# Redesigning a minibinder for a Toprim subdomain protein

The target is a Toprim subdomain protein from Methanomassiliicoccales.

Target sequence: MNDDERLRRLDEILDRIQSMSSDHVILVEGKNDRRSLLDLNLSLDTIEVQRDGGPLRAAEMVYESGKKAIILTDWDDRGDRLAKDLSEQLSALCISYDMNIRKDLRDICIKDIKDVESLHSLYVRLERNVL

Starting binder: SREEIRRKIERLEGDLESAQGLVAQFPLDVAKLREKGDSPAPQQMLANVKKRHVFDQEDVVVTKAKLAAARAELAQ

Predicted starting complex, target first:
């Protein structure tokens, strides 16, 4: 996949996230991930899963919000395990969650980055490479 | 490169802090869920917490080893 196509697909995914913002909370690992999404001009409720309580507290916060969840953890082994743990706790609370955003971003990003905090820098680099 | 190694160390330090926090949180999570009683949701959440605790304990050990290796690599 060339950089033109990667940038186009990345833009489509970012638009999809923004369209979900009214009824979804996005779950990221930490503060730097949140900042990367803000730098990409995404405006939605965000929970930093690893800050003060892990998957259990994150799922409880989503439950209290009355919203659905987008699971967006890093694409390494630790992030994969965290995504699974979040999905299990959300399922226990009968909360709908999306993992397609994470999968689709992984397909664009995995050759260059494995973490969410690097998404903004990847986007900037792709823009420079695409005249 | 040295900058790539430094970013790896910073990432691993964050991972370690998170894993250690989850290990410390475990008894509090168990106590909270046991107070919610025997209905299906809190019992499933408790099972999930117990399963994860095994991995969190291992995660601390593995992350410490990776961090030590990365710091040694940077020192070269």
């Amino acid at each position: 996949m060339n950089d033109d196509e990667r940038l186009r697909r990345l833009d489509e995914i970012l638009d999809r996230i923004q369209s979900m913002s009214s009824d979804h909370v996005i779950l990221v690992e930490g503060k730097n991930d949140r900042r990367s999404l803000l730098d990409l001009n995404l405006s939605l409720d965000t929970i930093e899963v690893q800050r003060d309580g892990g998957p259990l507290r994150a799922a409880e916060m989503v439950y209290e919000s009355g919203k659905k969840a987008i699971i967006l953890t890093d694409w390494d082994d630790r992030g994969d395990r965290l995504a699974k743990d979040l999905s299990e706790q959300l399922s226990a609370l009968c909360i709908s969650y999306d993992m397609n955003i994470r999968k689709d971003l992984r397909d664009i990003c995995i050759k260059d980055i494995k973490d969410v905090e690097s998404l903004h820098s990847l986007y900037v680099r792709l823009e420079r490479n695409v005249l | 490169s040295r900058e790539e190694i430094r970013r790896k160390i910073e990432r691993l330090e964050g991972d370690l802090e998170s894993a250690q926090g989850l290990v410390a949180q475990f008894p509090l999570d168990v106590a909270k869920l046991r107070e919610k009683g025997d209905s299906p949701a809190p019992q499933q959440m408790l099972a999930n917490v117990k399963k994860r605790h095994v991995f969190d304990q291992e995660d601390v050990v593995v992350t410490k080893a990776k961090l030590a290796a990365a710091r040694a690599e940077l020192a070269q």

Nothing here is measured in a lab: structures and outcomes are all computer predictions.

## Aspartate in place of Ser18

Does the binder hold the target more tightly with aspartate in place of Ser18? Yes, predicted binding is tighter. On the binder's first helix, serine hydrogen-bonds to target Gln50, whereas aspartate packs against it. Binder Asp15 also loses its salt bridge to target Arg78, so the contacts don't readily explain the gain. Asp18 carries forward.

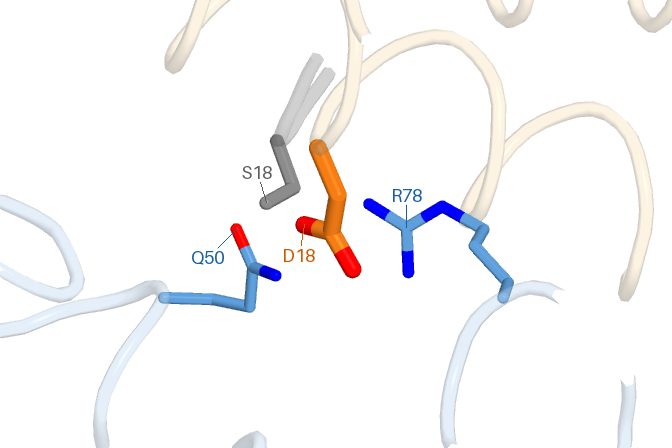
Aspartate (orange) in place of Ser18 (gray), with target Gln50 and Arg78 (blue). These views use one predicted model apiece and draw its polar contacts as dashes; the text goes by what most predictions agree on, which may be fewer bonds.

## Phenylalanine in place of Ala41

Which way does phenylalanine in place of Ala41 shift affinity? Sharply downward, by prediction. This second-helix alanine just grazes target Ala92, while the ring presses against target Ala92 and Cys94. Despite the added contact, the site may lack room for it.

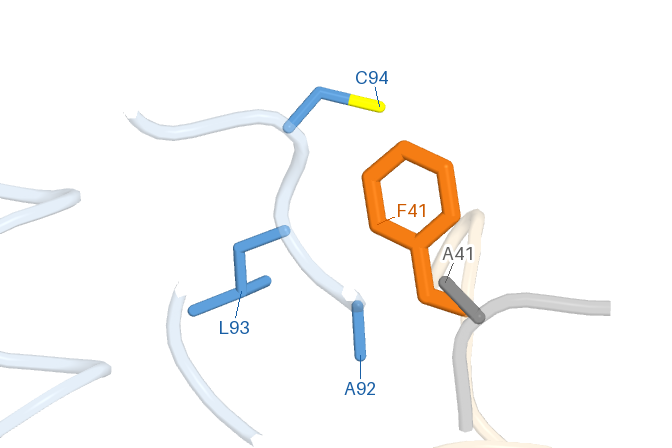
Phenylalanine in place of Ala41, with target Ala92, Leu93 and Cys94.

## Tryptophan in place of Ala41

Does tryptophan in place of Ala41 cost any binding? Yes, the predicted loss is large. The mutant cannot be placed reliably on the target, so its contacts are unknown, but bulk again seems unwelcome beside target Ala92.

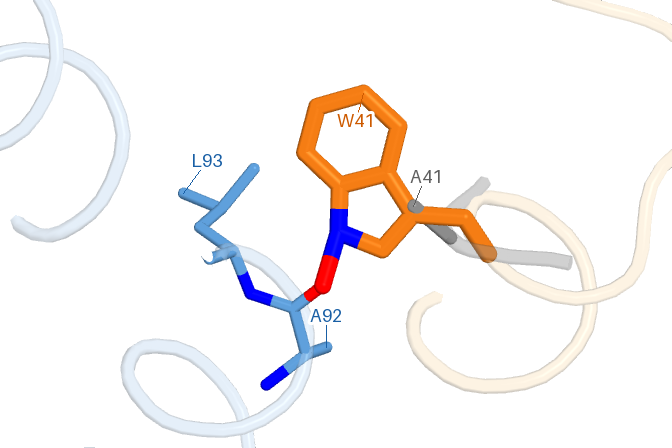
Tryptophan in place of Ala41, with target Ala92 and Leu93.

## Arginine in place of Phe55

What should we expect from arginine in place of Phe55? Much weaker predicted binding. The second-helix ring lies against target Arg81. Arginine forms a salt bridge with target Asp85 but brings positive charge close to Arg81, and that repulsion may dominate.

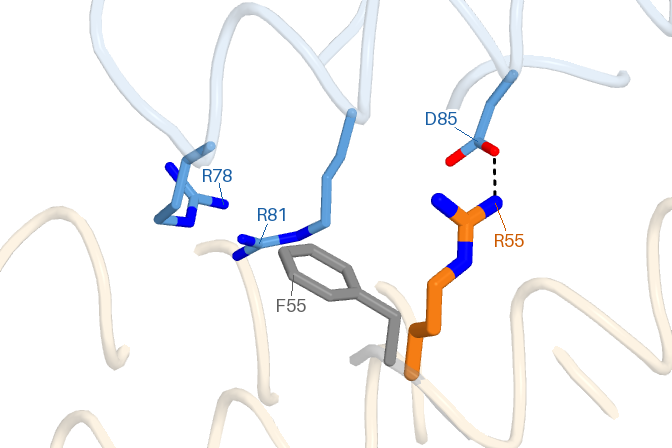
Arginine in place of Phe55, with target Arg78, Arg81 and Asp85.

## Glutamate in place of Asp18

Would we regret ordering glutamate in place of Asp18? Probably; predicted binding gets far worse. The longer acid still touches target Gln50 and gains a salt bridge to target Arg78, but it also approaches target Glu29, which may repel it.

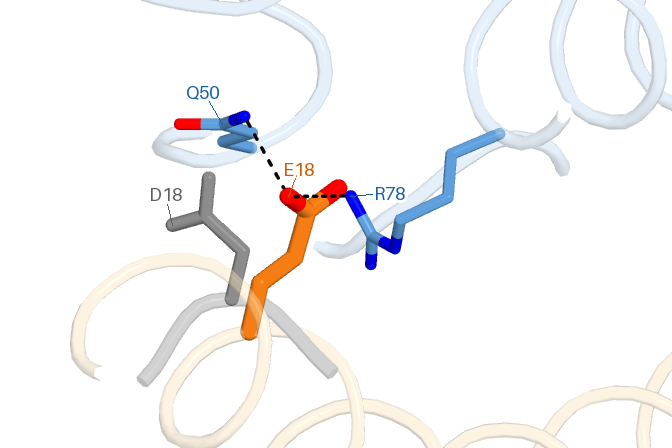
Glutamate in place of Asp18, with target Gln50 and Arg78.

## Proline in place of Leu33

Does proline in place of Leu33 tighten binding? No, modelled binding is weaker. Leucine makes a hydrophobic contact with target Leu56, while proline has no consistent partner. Lacking a backbone amide hydrogen, proline may also unsettle the first helix.

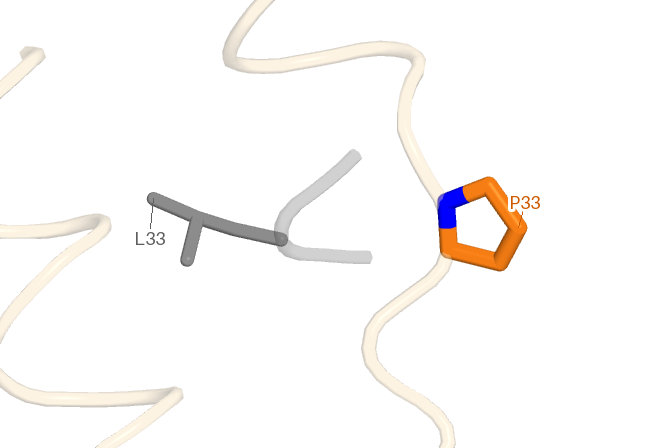
Proline in place of Leu33, with the old binder overlaid on the new pose.

## Arginine in place of Gln43

In which direction does arginine in place of Gln43 move affinity? Neither; predicted affinity is about the same. Neither side chain makes lasting contact with the target from this second-helix position, and the best design so far keeps glutamine.

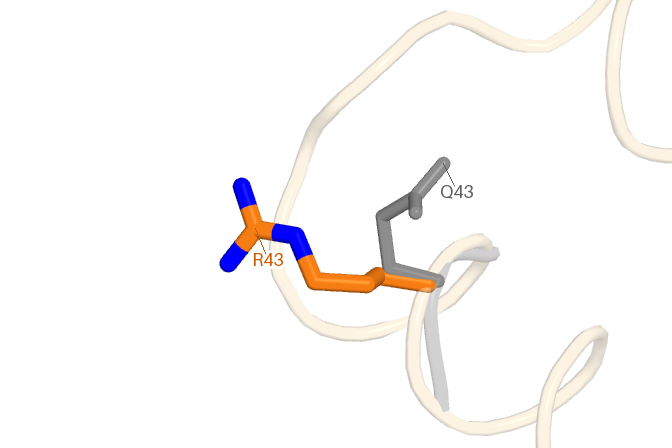
Arginine in place of Gln43, with no target residue near enough to draw.

## Tyrosine in place of Lys32, arginine in place of Gln43

Is there a cost to combining tyrosine in place of Lys32 with arginine in place of Gln43? No, the pair gains predicted binding. On the first helix, lysine's salt bridge to target Glu60 gives way to a tyrosine that both hydrogen-bonds to it and packs against it. Binder Arg43 still has no regular partner and was neutral alone, so tyrosine is the likelier cause. Both replacements carry forward.

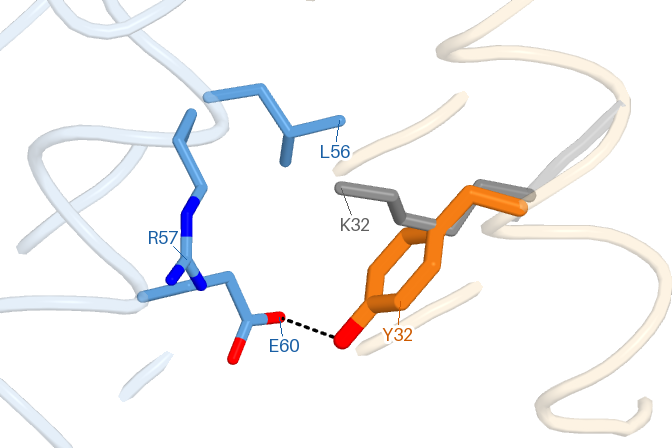
Tyrosine in place of Lys32, with target Leu56, Arg57 and Glu60.

## Glutamate in place of Asp18, alongside Tyr32 and Arg43

What is the expected effect of glutamate in place of Asp18 in this updated binder? A large predicted loss of binding. It adds a hydrogen bond to target Gln50 and a salt bridge to target Arg78, yet again nears target Glu29. The shorter aspartate probably avoids that repulsion more easily.

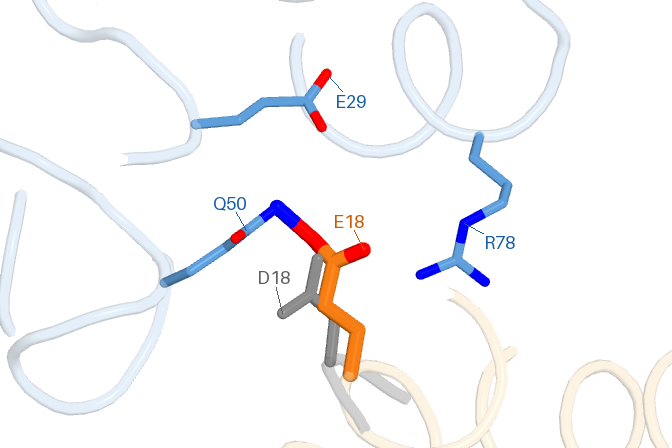
Glutamate in place of Asp18, with target Glu29, Gln50 and Arg78.

## Histidine in place of Leu22

Is histidine in place of Leu22 an order we'd regret? Probably; computed binding is far weaker. This first-helix leucine brushes target Gln50, Gly54 and Pro55. Histidine hydrogen-bonds to Gln50, but binder Asp18 loses its packing there and binder Val49 leaves target Leu56. The polar ring may disturb how the binder sits.

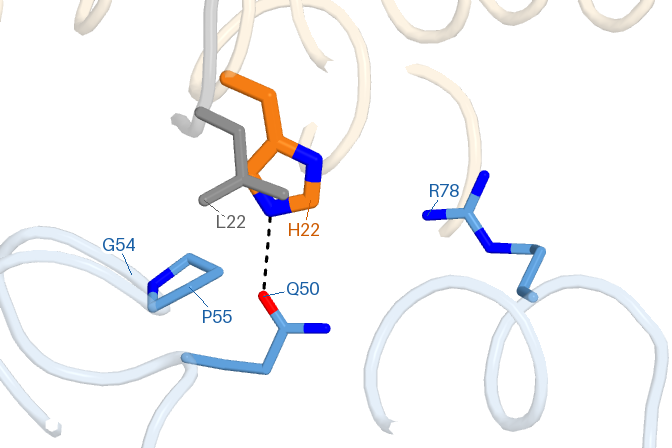
Histidine in place of Leu22, with target Gln50, Gly54, Pro55 and Arg78.

## Asparagine in place of Asp29

Is binding tighter with asparagine in place of Asp29? No, it is predicted to be much weaker. Both first-helix side chains rest on target Leu56, so packing doesn't explain the drop. The negative charge may matter, with target Arg57 next door.

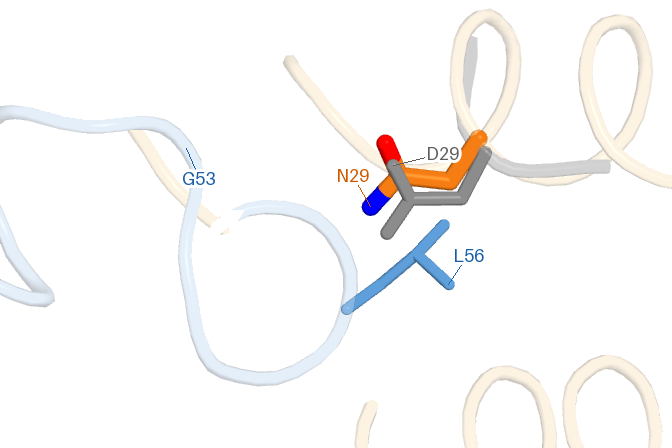
Asparagine in place of Asp29, with target Gly53 and Leu56.

## Glutamine in place of Met45

Does glutamine in place of Met45 send affinity up or down? Neither, by prediction. From the second helix, glutamine preserves methionine's packing against target Leu56 and Leu93 and the backbone hydrogen bond with target Gln89. It adds a hydrogen bond to target Glu60, while binder Asn48 loses one to Gln89. Methionine stays.

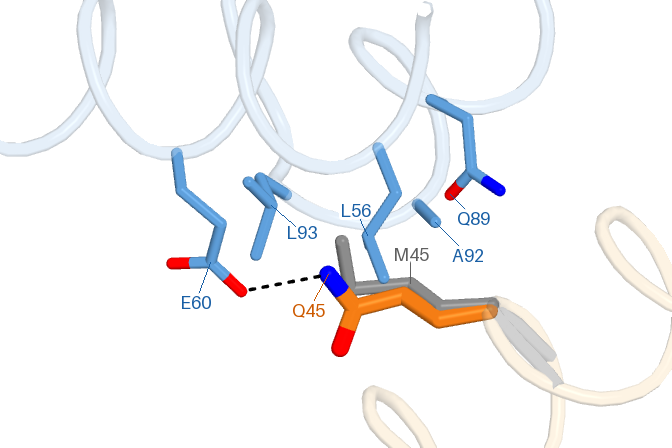
Glutamine in place of Met45, with target Leu56, Glu60, Gln89 and Leu93.

## Glutamine in place of Arg52

Do we lose anything with glutamine in place of Arg52? No, predicted binding improves. The second-helix arginine lies against target Asp85 and the like-charged target Arg81. Glutamine hydrogen-bonds to target Glu88 and the backbone of Asp85. Those bonds and reduced repulsion plausibly help, although binder Asp56 now sits near the acidic Asp85. Gln52 joins the best design so far.

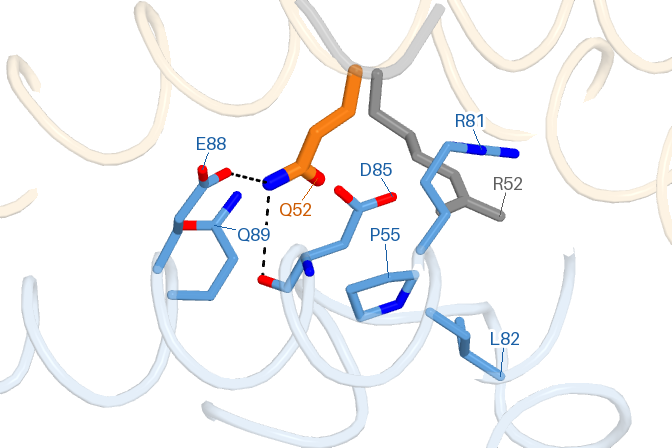
Glutamine in place of Arg52, with target Arg81, Asp85 and Glu88.

## Phenylalanine in place of Tyr32, alanine in place of Phe55

What should phenylalanine in place of Tyr32 and alanine in place of Phe55 do together? They are expected to leave binding about the same. Binder Phe32 loses the hydrogen bond to target Glu60 but keeps its packing against target Leu56, Arg57 and Glu60. Even the small alanine still touches target Arg81. Neither replacement is kept.

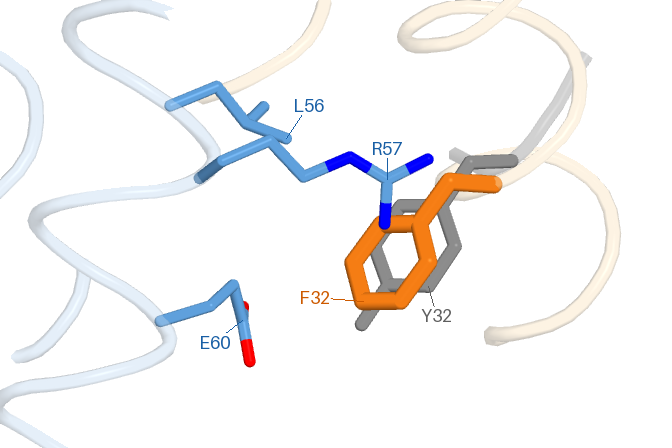
Phenylalanine in place of Tyr32, with target Leu56, Arg57 and Glu60.

## Phenylalanine in place of Tyr32 alone

Would we regret ordering only phenylalanine in place of Tyr32? Not really; predicted binding is essentially unchanged. The ring now packs only against target Glu60, suggesting that tyrosine's hydrogen bond is dispensable. Tyrosine remains.

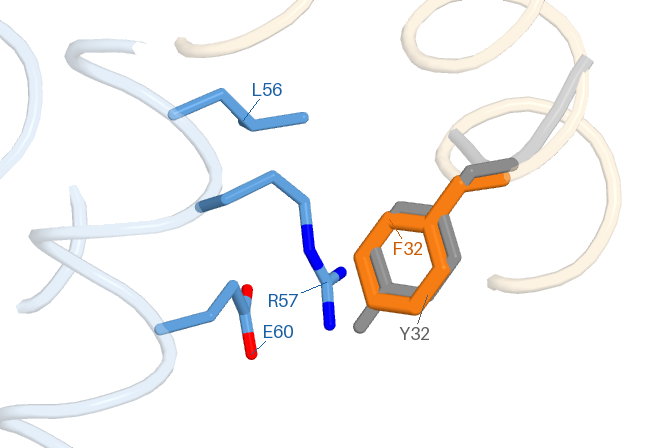
Phenylalanine alone in place of Tyr32, with target Leu56, Arg57 and Glu60.

## Isoleucine in place of Leu33, histidine in place of Gln52

Does a mutant with isoleucine in place of Leu33 and histidine in place of Gln52 bind more tightly? No, modelled binding hardly changes. Isoleucine meets target Leu56 as leucine does, and histidine still hydrogen-bonds to target Asp85 and Glu88. Each seems to fill its predecessor's role, though neither is tested alone or kept.

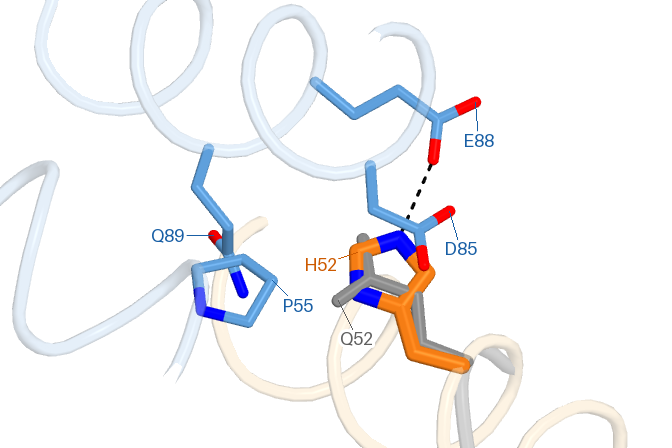
Histidine in place of Gln52, with target Asp85, Glu88 and Gln89.

## Leucine in place of Gln25

Where does leucine in place of Gln25 take affinity? It is predicted to stay level. Both side chains reach from the first helix to rest on target Gly53, so the amide appears to add little. Glutamine stays.

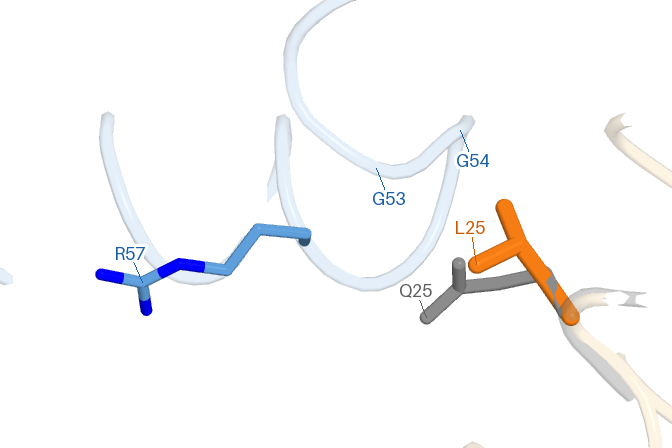
Leucine in place of Gln25, with target Gly53, Gly54 and Arg57.

## Asparagine in place of Met45

Does asparagine in place of Met45 cost us binding? Yes, the computed loss is large. Methionine spans target Leu56, Glu60 and Leu93, whereas this mutant's position on the target is uncertain. Since polar glutamine was tolerated earlier, asparagine may be too short or less suited to a helix.

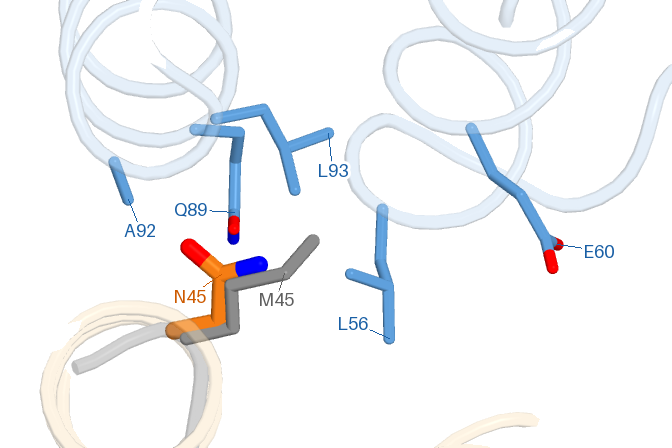
Asparagine in place of Met45, with target Leu56, Glu60, Gln89 and Leu93.

## Leucine in place of Lys51

What effect should leucine in place of Lys51 have? Essentially none on predicted binding. The second-helix salt bridge to target Glu88 disappears, and leucine finds no stable contact, so that bridge probably contributes little. Lysine is retained.

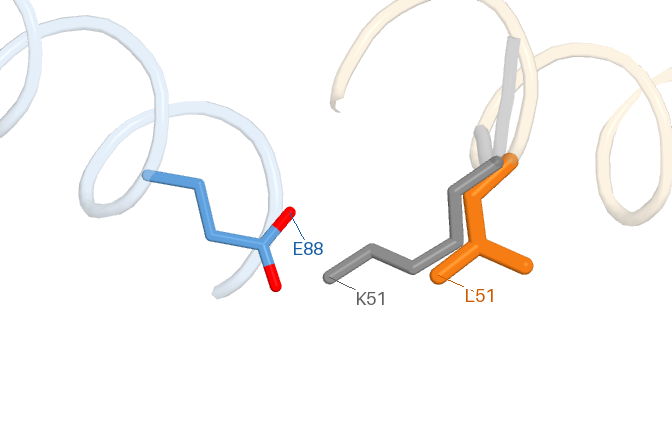
Leucine in place of Lys51, with target Glu88.

## What this target wants from a binder

The best design overall carries Asp18, Tyr32, Arg43 and Gln52. It is predicted to bind far better than the starting binder, with a confidently modelled interface.

Final binder: SREEIRRKIERLEGDLEDAQGLVAQFPLDVAYLREKGDSPAPRQMLANVKKQHVFDQEDVVVTKAKLAAARAELAQ

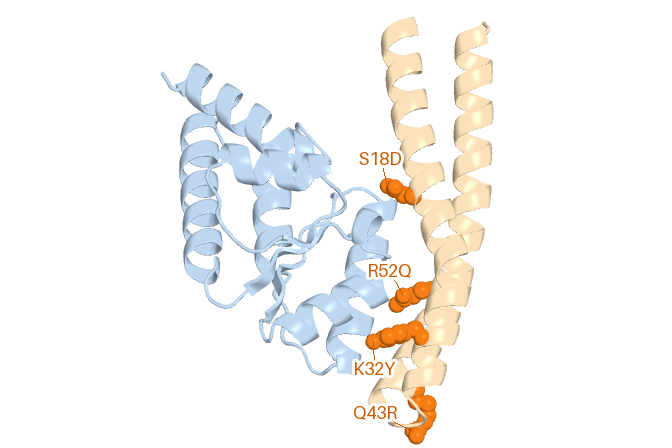
The final complex, with the target pale blue, the binder pale orange and the changed side chains as orange spheres.

The predictions favor covering target Leu56 with binder Leu33, Met45 and Val49, with position 45 long enough to reach target Leu93 too. Nearby, they favor an acid at binder position 29, which ends up paired with target Arg57, and an aromatic ring at 32 against target Glu60. Around target Gln50, the binder does best with a short acid at 18 and leucine at 22. Facing target Asp85 and Glu88, binder position 52 suits an uncharged hydrogen-bonding side chain.

On the binder, the predictions argue against bulky rings at 41, proline at 33, asparagine at 29 or 45, histidine at 22 and glutamate at 18. They also disfavor arginine at 52 or 55, close to target Arg81. Several mutants gain a salt bridge and still fare far worse, so check every charge that a new side chain approaches.